# Designing a nanobody against a mussel acetyltransferase-like protein

A tryptophan, the second of an adjacent pair in a loop, is the landmark of this site on thialysine N-epsilon-acetyltransferase-like isoform X2 from Mytilus edulis. Nearby, a strand carries acidic and aromatic side chains. All structures and binding effects described here are computed predictions, not measurements.

Target sequence: MYSVRSANSEDCEAIMTLVMELAVHVKCEHEVKIKADNMVGYLLYYFTYSPWVGKKAFMEDFYVKPEHRNKGIGTELLKSAVKVFLDTYCNSMEWAVRWWNKVAVDFYKQKGAINLTETEQFHILRLTEESMQNLLTK

Starting nanobody: QVQLQESGGGLVQAGGSLRLSCAASGYSVSDINTGWYRQAPGKEREFVAAIDTGGSTFYADSVKGRFTISRDNAKNTVYLQMNSLKPEDTAVYYCAANPSLTPSREYWGQGTQVTVSS

Predicted starting complex, target first:
């Protein structure tokens, strides 16, 4: 049984443990009993803002425990986040995926995602902490 | 909990072979995609090979045909068989696992040195 909810400060330990393989349970509709320590997945996002296009979301992490996959939980997590985005006037959501992760790419494309690397050929660039420090010295 | 330990690196002459191992604990290698990356001195880390949960394999162009990624579910280990090694393959090799649908939560081993002498 699964339900979806927003995380709170008390979920921090559970979320950090899920970095290691745990999950957030979605609303239970049958005999399956769900406790906080039986989370099966989560979706982590943050908002960014553009003066030209307005509020946007970036999906930082999206995880469902392997044994609970292919049961629609990923879709329900995504729909729940999208509802929050639309209710708060967010215009789009963006994220990254490894090019070789075909399962994830296909899942996202089936939900209507556009591959900006293919269509607009953007590069994503990083300055490491060391590089940022070096930039500030002569 | 999730831990990856690479082994099997060393010094080998050009044209030789090495097999790297990535022993995993805290998860099953059949449930999570695993990849190999490498970093040569003064260069950025680059993708080498990956195996997904369904067993499909992916390779960088520079190693295609020479390297083979595989896994042994019973030993919970992912392997990188490196054949026809070149001096350009000299690097620290890292295995990485990502349980998420995004790359934000990747677990990395500590790396194993591979040195290919001419």
């Amino acid at each position: 049984m699964y339900s979806v909810r927003s995380a709170n400060s008390e979920d921090c330990e559970a979320i950090m443990t899920l970095v290691m393989e745990l999950a957030v349970h979605v609303k239970c509709e049958h005999e399956v009993k769900i406790k906080a320590d039986n989370m099966v997945g989560y979706l982590l996002y943050y908002f960014t803002y553009s003066p030209w296009v307005g509020k946007k979301a970036f999906m930082e992490d999206f995880y469902v425990k392997p044994e609970h996959r292919n049961k629609g939980i990923g879709t329900e997590l995504l729909k729940s986040a999208v509802k929050v985005f639309l209710d708060t006037y967010c215009n789009s959501m963006e994220w990254a995926v490894r090019w070789w992760n075909k399962v994830a790419v296909d899942f996202y494309k089936q939900k209507g995602a556009i591959n900006l690397t293919e269509t607009e050929q953007f590069h994503i660039l990083r300055l490491t902490e060391e590089s940022m420090q070096n930039l500030l010295t002569k | 909990q999730v831990q990856l330990q690479e082994s099997g690196g060393g010094l080998v002459q050009a044209g030789g072979s090495l097999r790297l191992s990535c022993a995993a604990s805290g998860y099953s290698v059949s449930d999570i995609n695993t990849g190999w990356y490498r970093q040569a001195p003064g260069k950025e880390r680059e993708f080498v090979a990956a195996i997904d949960t369904g067993g499909s394999t992916f390779y960088a162009d520079s190693v295609k045909g020479r390297f083979t990624i595989s896994r042994d579910n019973a030993k919970n280990t992912v392997y990188l068989q490196m054949n026809s090694l070149k001096p350009e393959d000299t690097a620290v090799y890292y295995c990485a696992a990502n349980p998420s649908l995004t790359p934000s939560r990747e677990y990395w081993g500590q790396g194993t040195q591979v040195t290919v002498s001419s």

Numbering is sequential along each chain, without an antibody numbering scheme. Every replacement is made in the binder, and each variant is compared with the parent sequence, the best design so far.

## 1. E106N

Glu106, in the binder's CDR3, forms a salt bridge with target Arg98. With asparagine there, predicted affinity falls, and the parent stays. No reliable pose emerges, so the new contacts are unknown, but losing the charge pair is a plausible cause.

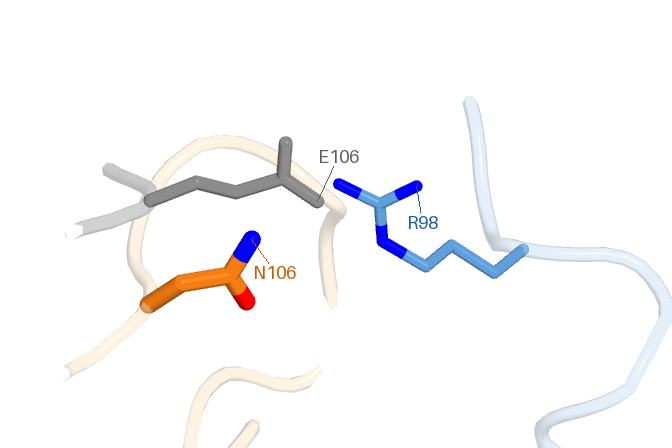
E106N beside target Arg98, with the old side chain gray, the new one orange and target residues blue. The close-ups each come from a single predicted structure, whose polar contacts are dashed; the description keeps to bonds found in a majority of the models.

## 2. L101M

Leu101 in CDR3 rests against target Phe62 and Ala104, and its backbone hydrogen-bonds to Phe62 and Tyr108. Methionine outperforms it in silico and enters the parent sequence. Met101 keeps those interactions and also packs against target Phe107 and Tyr108. Its longer, flexible side chain probably fills this aromatic pocket better.

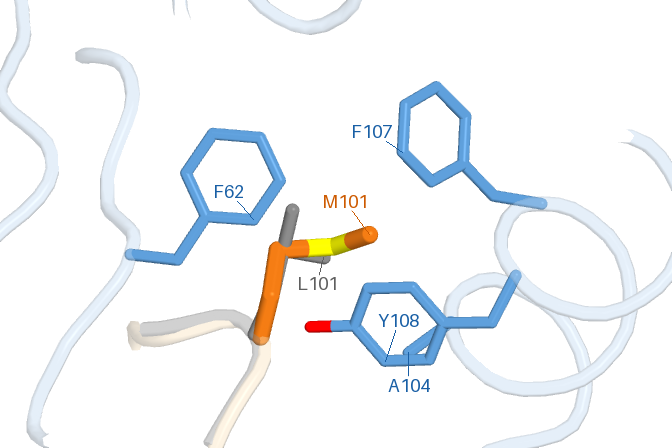
L101M among target Phe62, Ala104, Phe107 and Tyr108.

## 3. S100T and P103A

In CDR3, Ser100 hydrogen-bonds to target Asp61, while Pro103 lies against target Ala96 and Arg98. Predicted affinity rises, and both replacements are carried forward.

Thr100 keeps the bond and adds contact with target Tyr63. Ala103 touches target Ala96 and Val97 and makes a backbone hydrogen bond with Ala96, plausibly through the amide hydrogen that proline lacks. Binder Asp52 also gains bonds to the backbone of target Lys102 and Val103. Neither replacement can be credited alone.

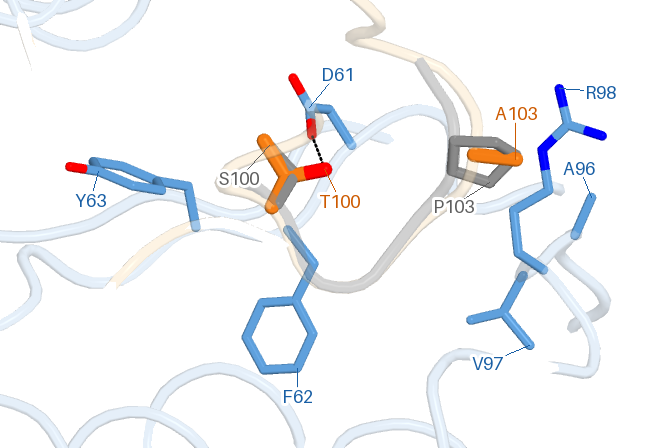
S100T and P103A with target Asp61, Phe62, Tyr63, Ala96, Val97 and Arg98.

## 4. S104K

Ser104 in CDR3 touches target Glu60 and hydrogen-bonds to its backbone. The lysine variant is expected to be a weaker binder and is dropped. Lys104 forms a salt bridge with Glu60 but gives up the backbone bond, suggesting that a short polar group suits this spot better than a long charged one.

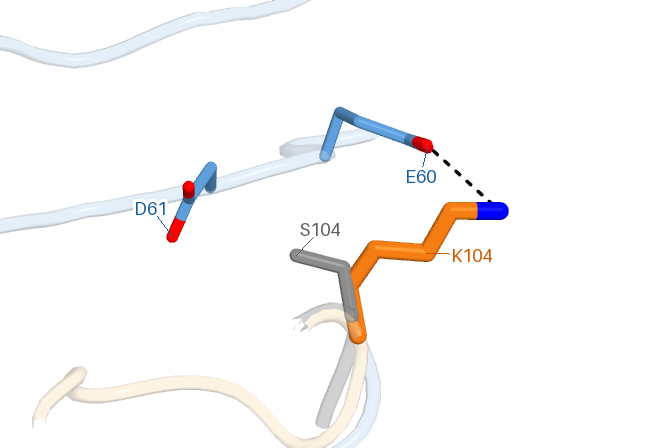
S104K near target Glu60 and Asp61.

## 5. G35L

Gly35, in CDR1, only grazes target Trp100. Leucine is predicted to be deleterious, so glycine remains. Leu35 does pack against the tryptophan, but binder Tyr37 loses its hydrogen bond to that residue. The added bulk may disturb an existing fit.

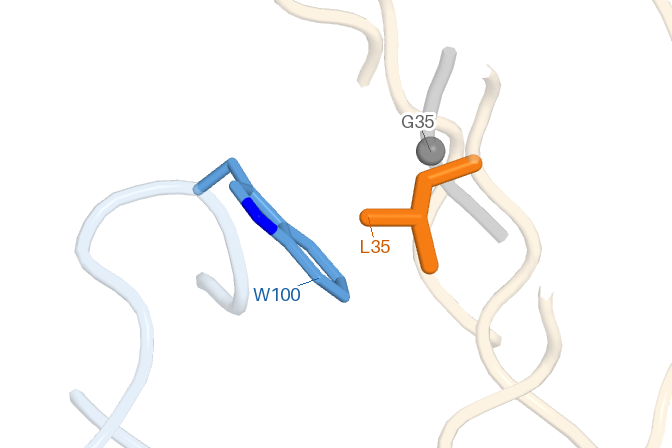
G35L next to target Trp100.

## 6. A50P and S104G

Ala50 in CDR2 sits against target Trp100, and binder Ser104 bonds to the backbone of target Glu60. Predicted affinity falls sharply, and neither replacement is kept.

Pro50 still meets Trp100, but binder Phe47 no longer does, and binder Tyr37 loses its bond to target Arg98. Gly104 hardly reaches Glu60. Strain from proline in a strand, loss of the serine hydroxyl, or both could be responsible.

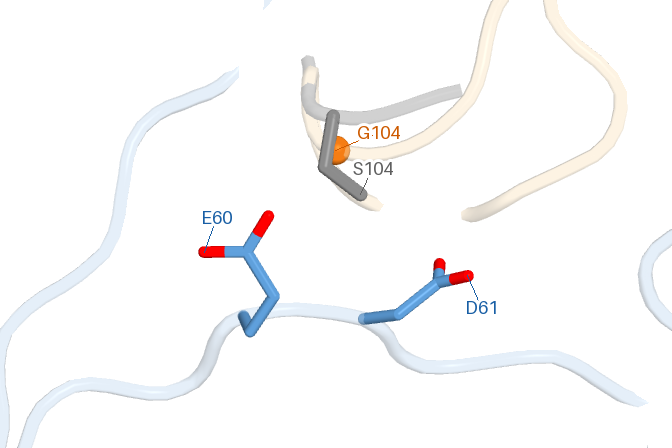
S104G near target Glu60 and Asp61.

## 7. D31N and G54Y

Asp31 in CDR1 contacts target Pro66 and bonds through its backbone to target Arg69. Gly54 in CDR2 brushes target Val103. This variant underperforms in silico, leaving the parent unchanged.

Asn31 keeps only the Pro66 contact. Tyr54 packs against Val103, but binder Asp52 loses its bonds to the target backbone. The new packing apparently cannot repay the lost hydrogen bonds.

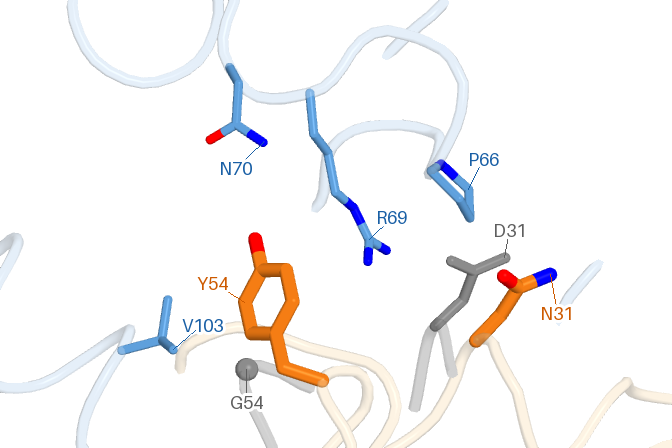
D31N and G54Y with target Pro66, Arg69, Asn70 and Val103.

## 8. N33F

Asn33 in CDR1 lies against target Trp100. Predicted affinity is lower with phenylalanine, which is discarded. The ring spreads over target Trp100, Asn101 and Val103, yet binder Asp52 again loses its bonds to the target backbone. A large side chain here probably crowds that polar contact.

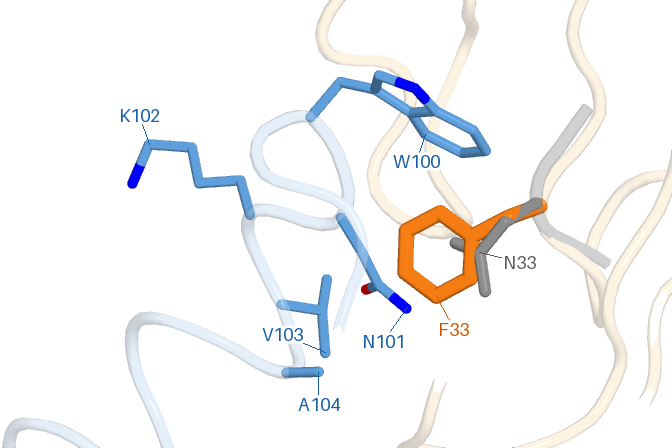
N33F beside target Trp100, Asn101, Lys102, Val103 and Ala104.

## 9. G26R and F58V

Gly26 in CDR1 has no lasting target contact, whereas Phe58 in CDR2 covers target Trp99, Trp100 and Lys102. The pair is predicted to be neutral and is not adopted. Arg26 just reaches target Met20, and Val58 retains both tryptophans but not Lys102. An aromatic ring seems dispensable at binder position 58.

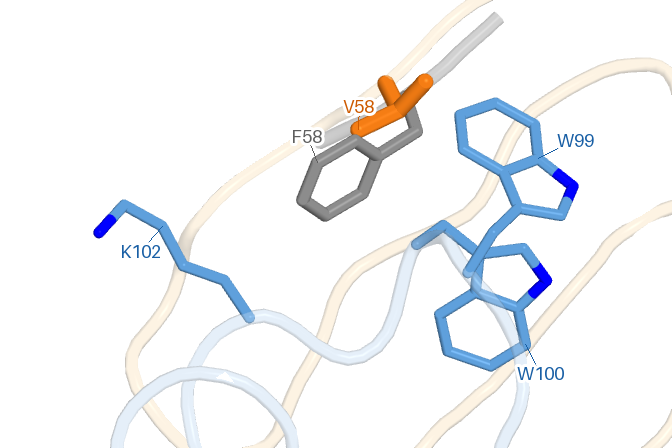
F58V with target Trp99, Trp100 and Lys102.

## 10. T34V and F58A

Thr34 in CDR1 makes only glancing contact with target Trp100, while binder Phe58 still covers target Trp99, Trp100 and Lys102. This variant is expected to be a stronger binder and becomes the parent sequence.

Val34 remains marginal to the interface, and Ala58 touches only Trp99, so the contacts do not explain the gain. Valine might stabilize the nanobody's own fold, but the two effects are not separated.

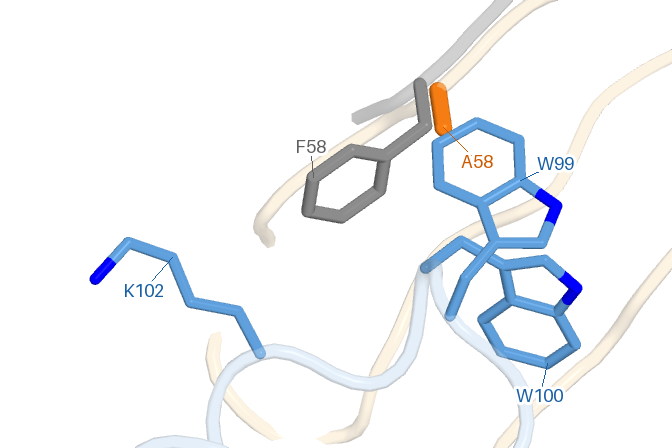
F58A with target Trp99, Trp100 and Lys102.

## 11. S104K and R105Y

In CDR3, Ser104 bonds to the backbone of target Glu60, and Arg105 makes a salt bridge with target Asp61 and a hydrogen bond with target Tyr42. The variant underperforms in silico and is set aside.

Lys104 again trades the backbone bond for a salt bridge, while Tyr105 scarcely reaches Asp61 and loses the Tyr42 bond. Since S104K is already unfavorable alone, the cost of removing arginine is uncertain.

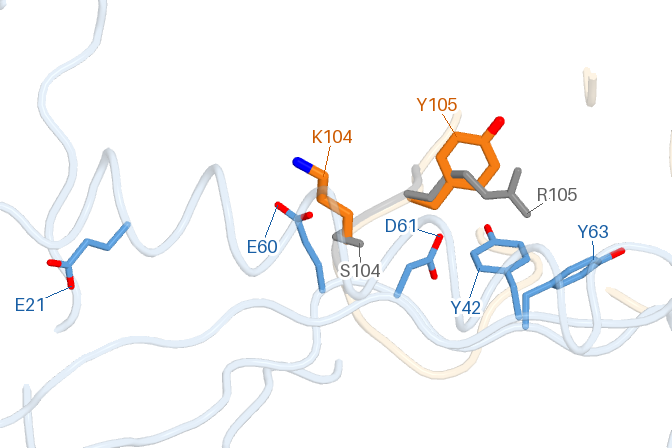
S104K and R105Y with target Glu21, Tyr42, Glu60, Asp61 and Tyr63.

## 12. A103V

Ala103 in CDR3 contacts target Ala96 and Val97 and shares a backbone hydrogen bond with Ala96. Predicted affinity is essentially unchanged with valine, so alanine stays. Valine preserves these interactions, suggesting that the backbone bond matters more than a small difference in side-chain size.

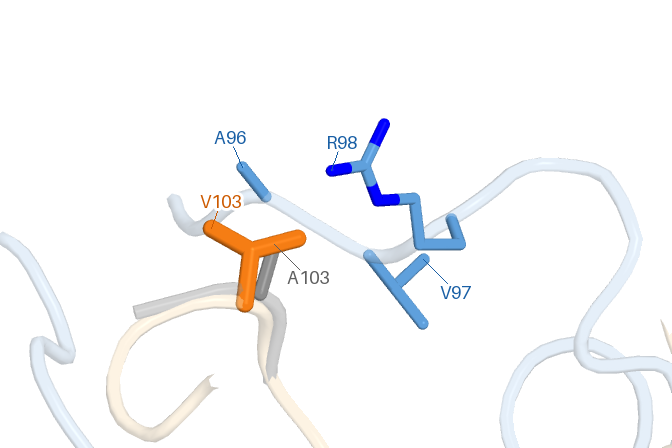
A103V beside target Ala96, Val97 and Arg98.

## 13. N33A and N98T

Binder Asn33 touches target Trp100, while Asn98 in CDR3 has no stable partner on the target. The variant performs about as well as the parent in silico and is not retained. Ala33 still meets Trp100, and Thr98 stays out of contact, so a small side chain appears sufficient at position 33. Binder Arg105 loses its bond to target Tyr42 without evident cost.

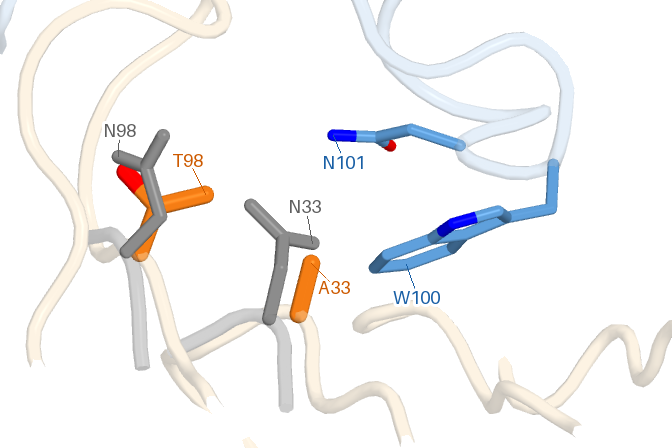
N33A and N98T with target Trp100 and Asn101.

## 14. S28T and N98T

Neither Ser28 in CDR1 nor Asn98 in CDR3 steadily engages the target. These replacements are predicted to be neutral, and the parent stands. Both threonines also lack steady contacts, which probably explains the indifference.

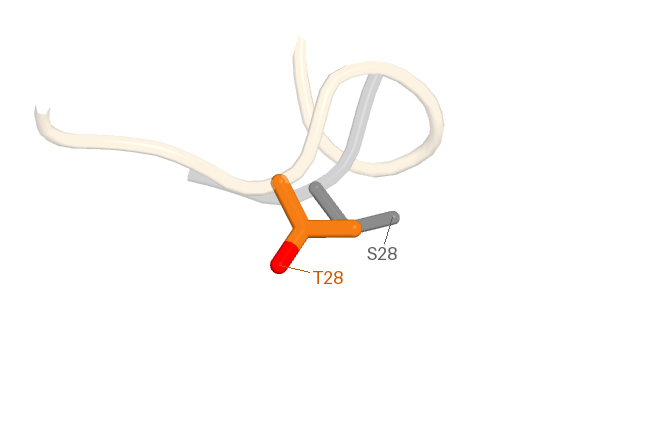
S28T, with no target residue close enough to be drawn.

## 15. A58F and T100S

Both replacements restore starting residues. Binder Ala58 touches target Trp99, and binder Thr100 bonds to target Asp61 while packing against Asp61 and Tyr63. Predicted affinity holds about level, and the parent is retained.

Phe58 regains target Trp100 and Lys102. Ser100 keeps the Asp61 bond and, in place of the packing, bonds to the backbone of target Phe62. Unless the effects cancel, the earlier gains may owe more to P103A and T34V.

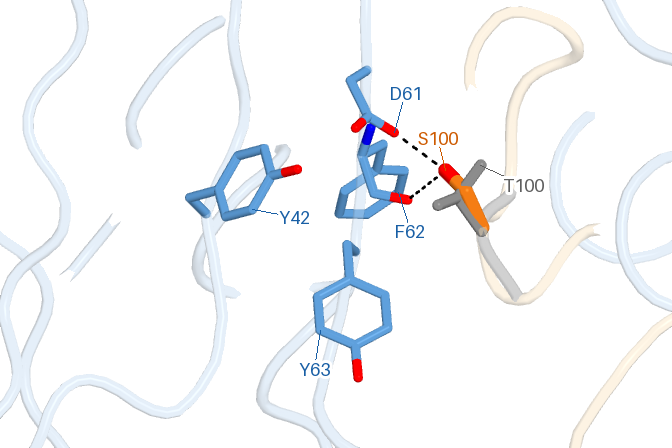
T100S among target Tyr42, Asp61, Phe62 and Tyr63.

## 16. D31Y and A50Y

Binder Asp31 contacts target Pro66 and Arg69, and binder Ala50 rests against target Trp100. This variant is expected to be a much weaker binder and is rejected.

Both tyrosines keep the contacts of the residues they replace. However, binder Tyr37 loses its bond to target Arg98, and binder Asp52 and Ser56 lose their contacts with target Lys102. Crowding at position 50 is a reasonable suspect, as the Pro50 variant also loses the Arg98 bond, but neither variant isolates that position.

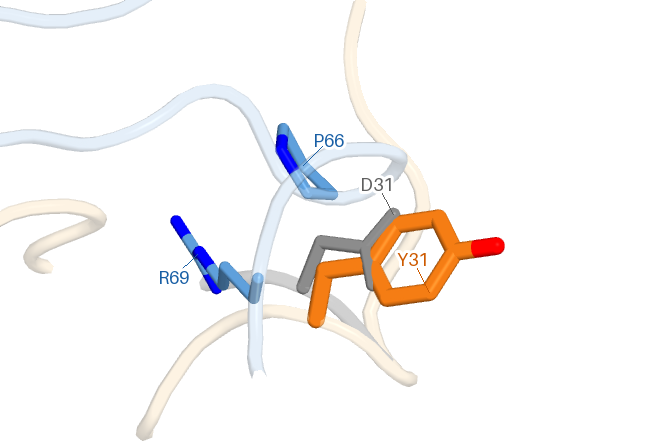
D31Y near target Pro66 and Arg69.

## What this target wants from a binder

The best design is variant 10, carrying T34V, F58A, S100T, L101M and P103A. Its predicted affinity is far higher than that of the starting nanobody, and its modelled interface is moderately confident.

Final sequence: QVQLQESGGGLVQAGGSLRLSCAASGYSVSDINVGWYRQAPGKEREFVAAIDTGGSTAYADSVKGRFTISRDNAKNTVYLQMNSLKPEDTAVYYCAANPTMTASREYWGQGTQVTVSS

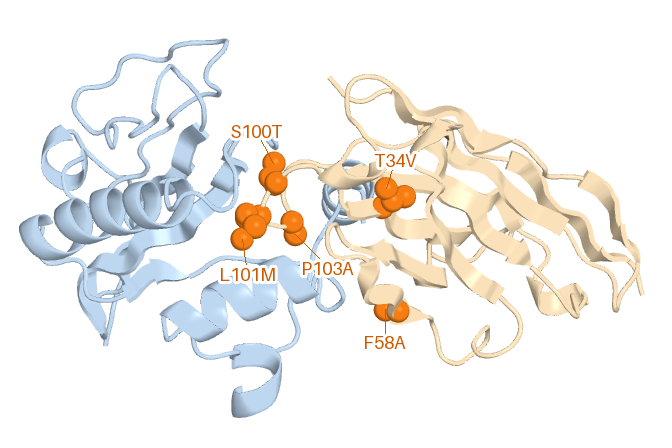
The final complex, with the target pale blue, the binder pale orange and side chains that differ from the start as orange spheres.

The predictions favor an interface centered on CDR3. Binder position 101 suits a flexible hydrophobic side chain, methionine, among target Phe62, Ala104, Phe107 and Tyr108. Position 103 accepts alanine or valine, whose backbone can bond to target Ala96. Small hydroxyl-bearing residues at binder positions 100 and 104 serve target Asp61 and the backbone of Glu60. Binder Glu106 supplies a negative charge for target Arg98, and binder Arg105 pairs with target Asp61, although its contribution is less certain.

Around target Trp100, the predictions favor keeping binder Tyr37 and Phe47, with small residues at positions 33, 35 and 50, while position 58 is tolerant. They argue against lysine at binder position 104 and against added bulk near the tryptophan, especially where new packing costs the hydrogen bonds of binder Tyr37 or Asp52.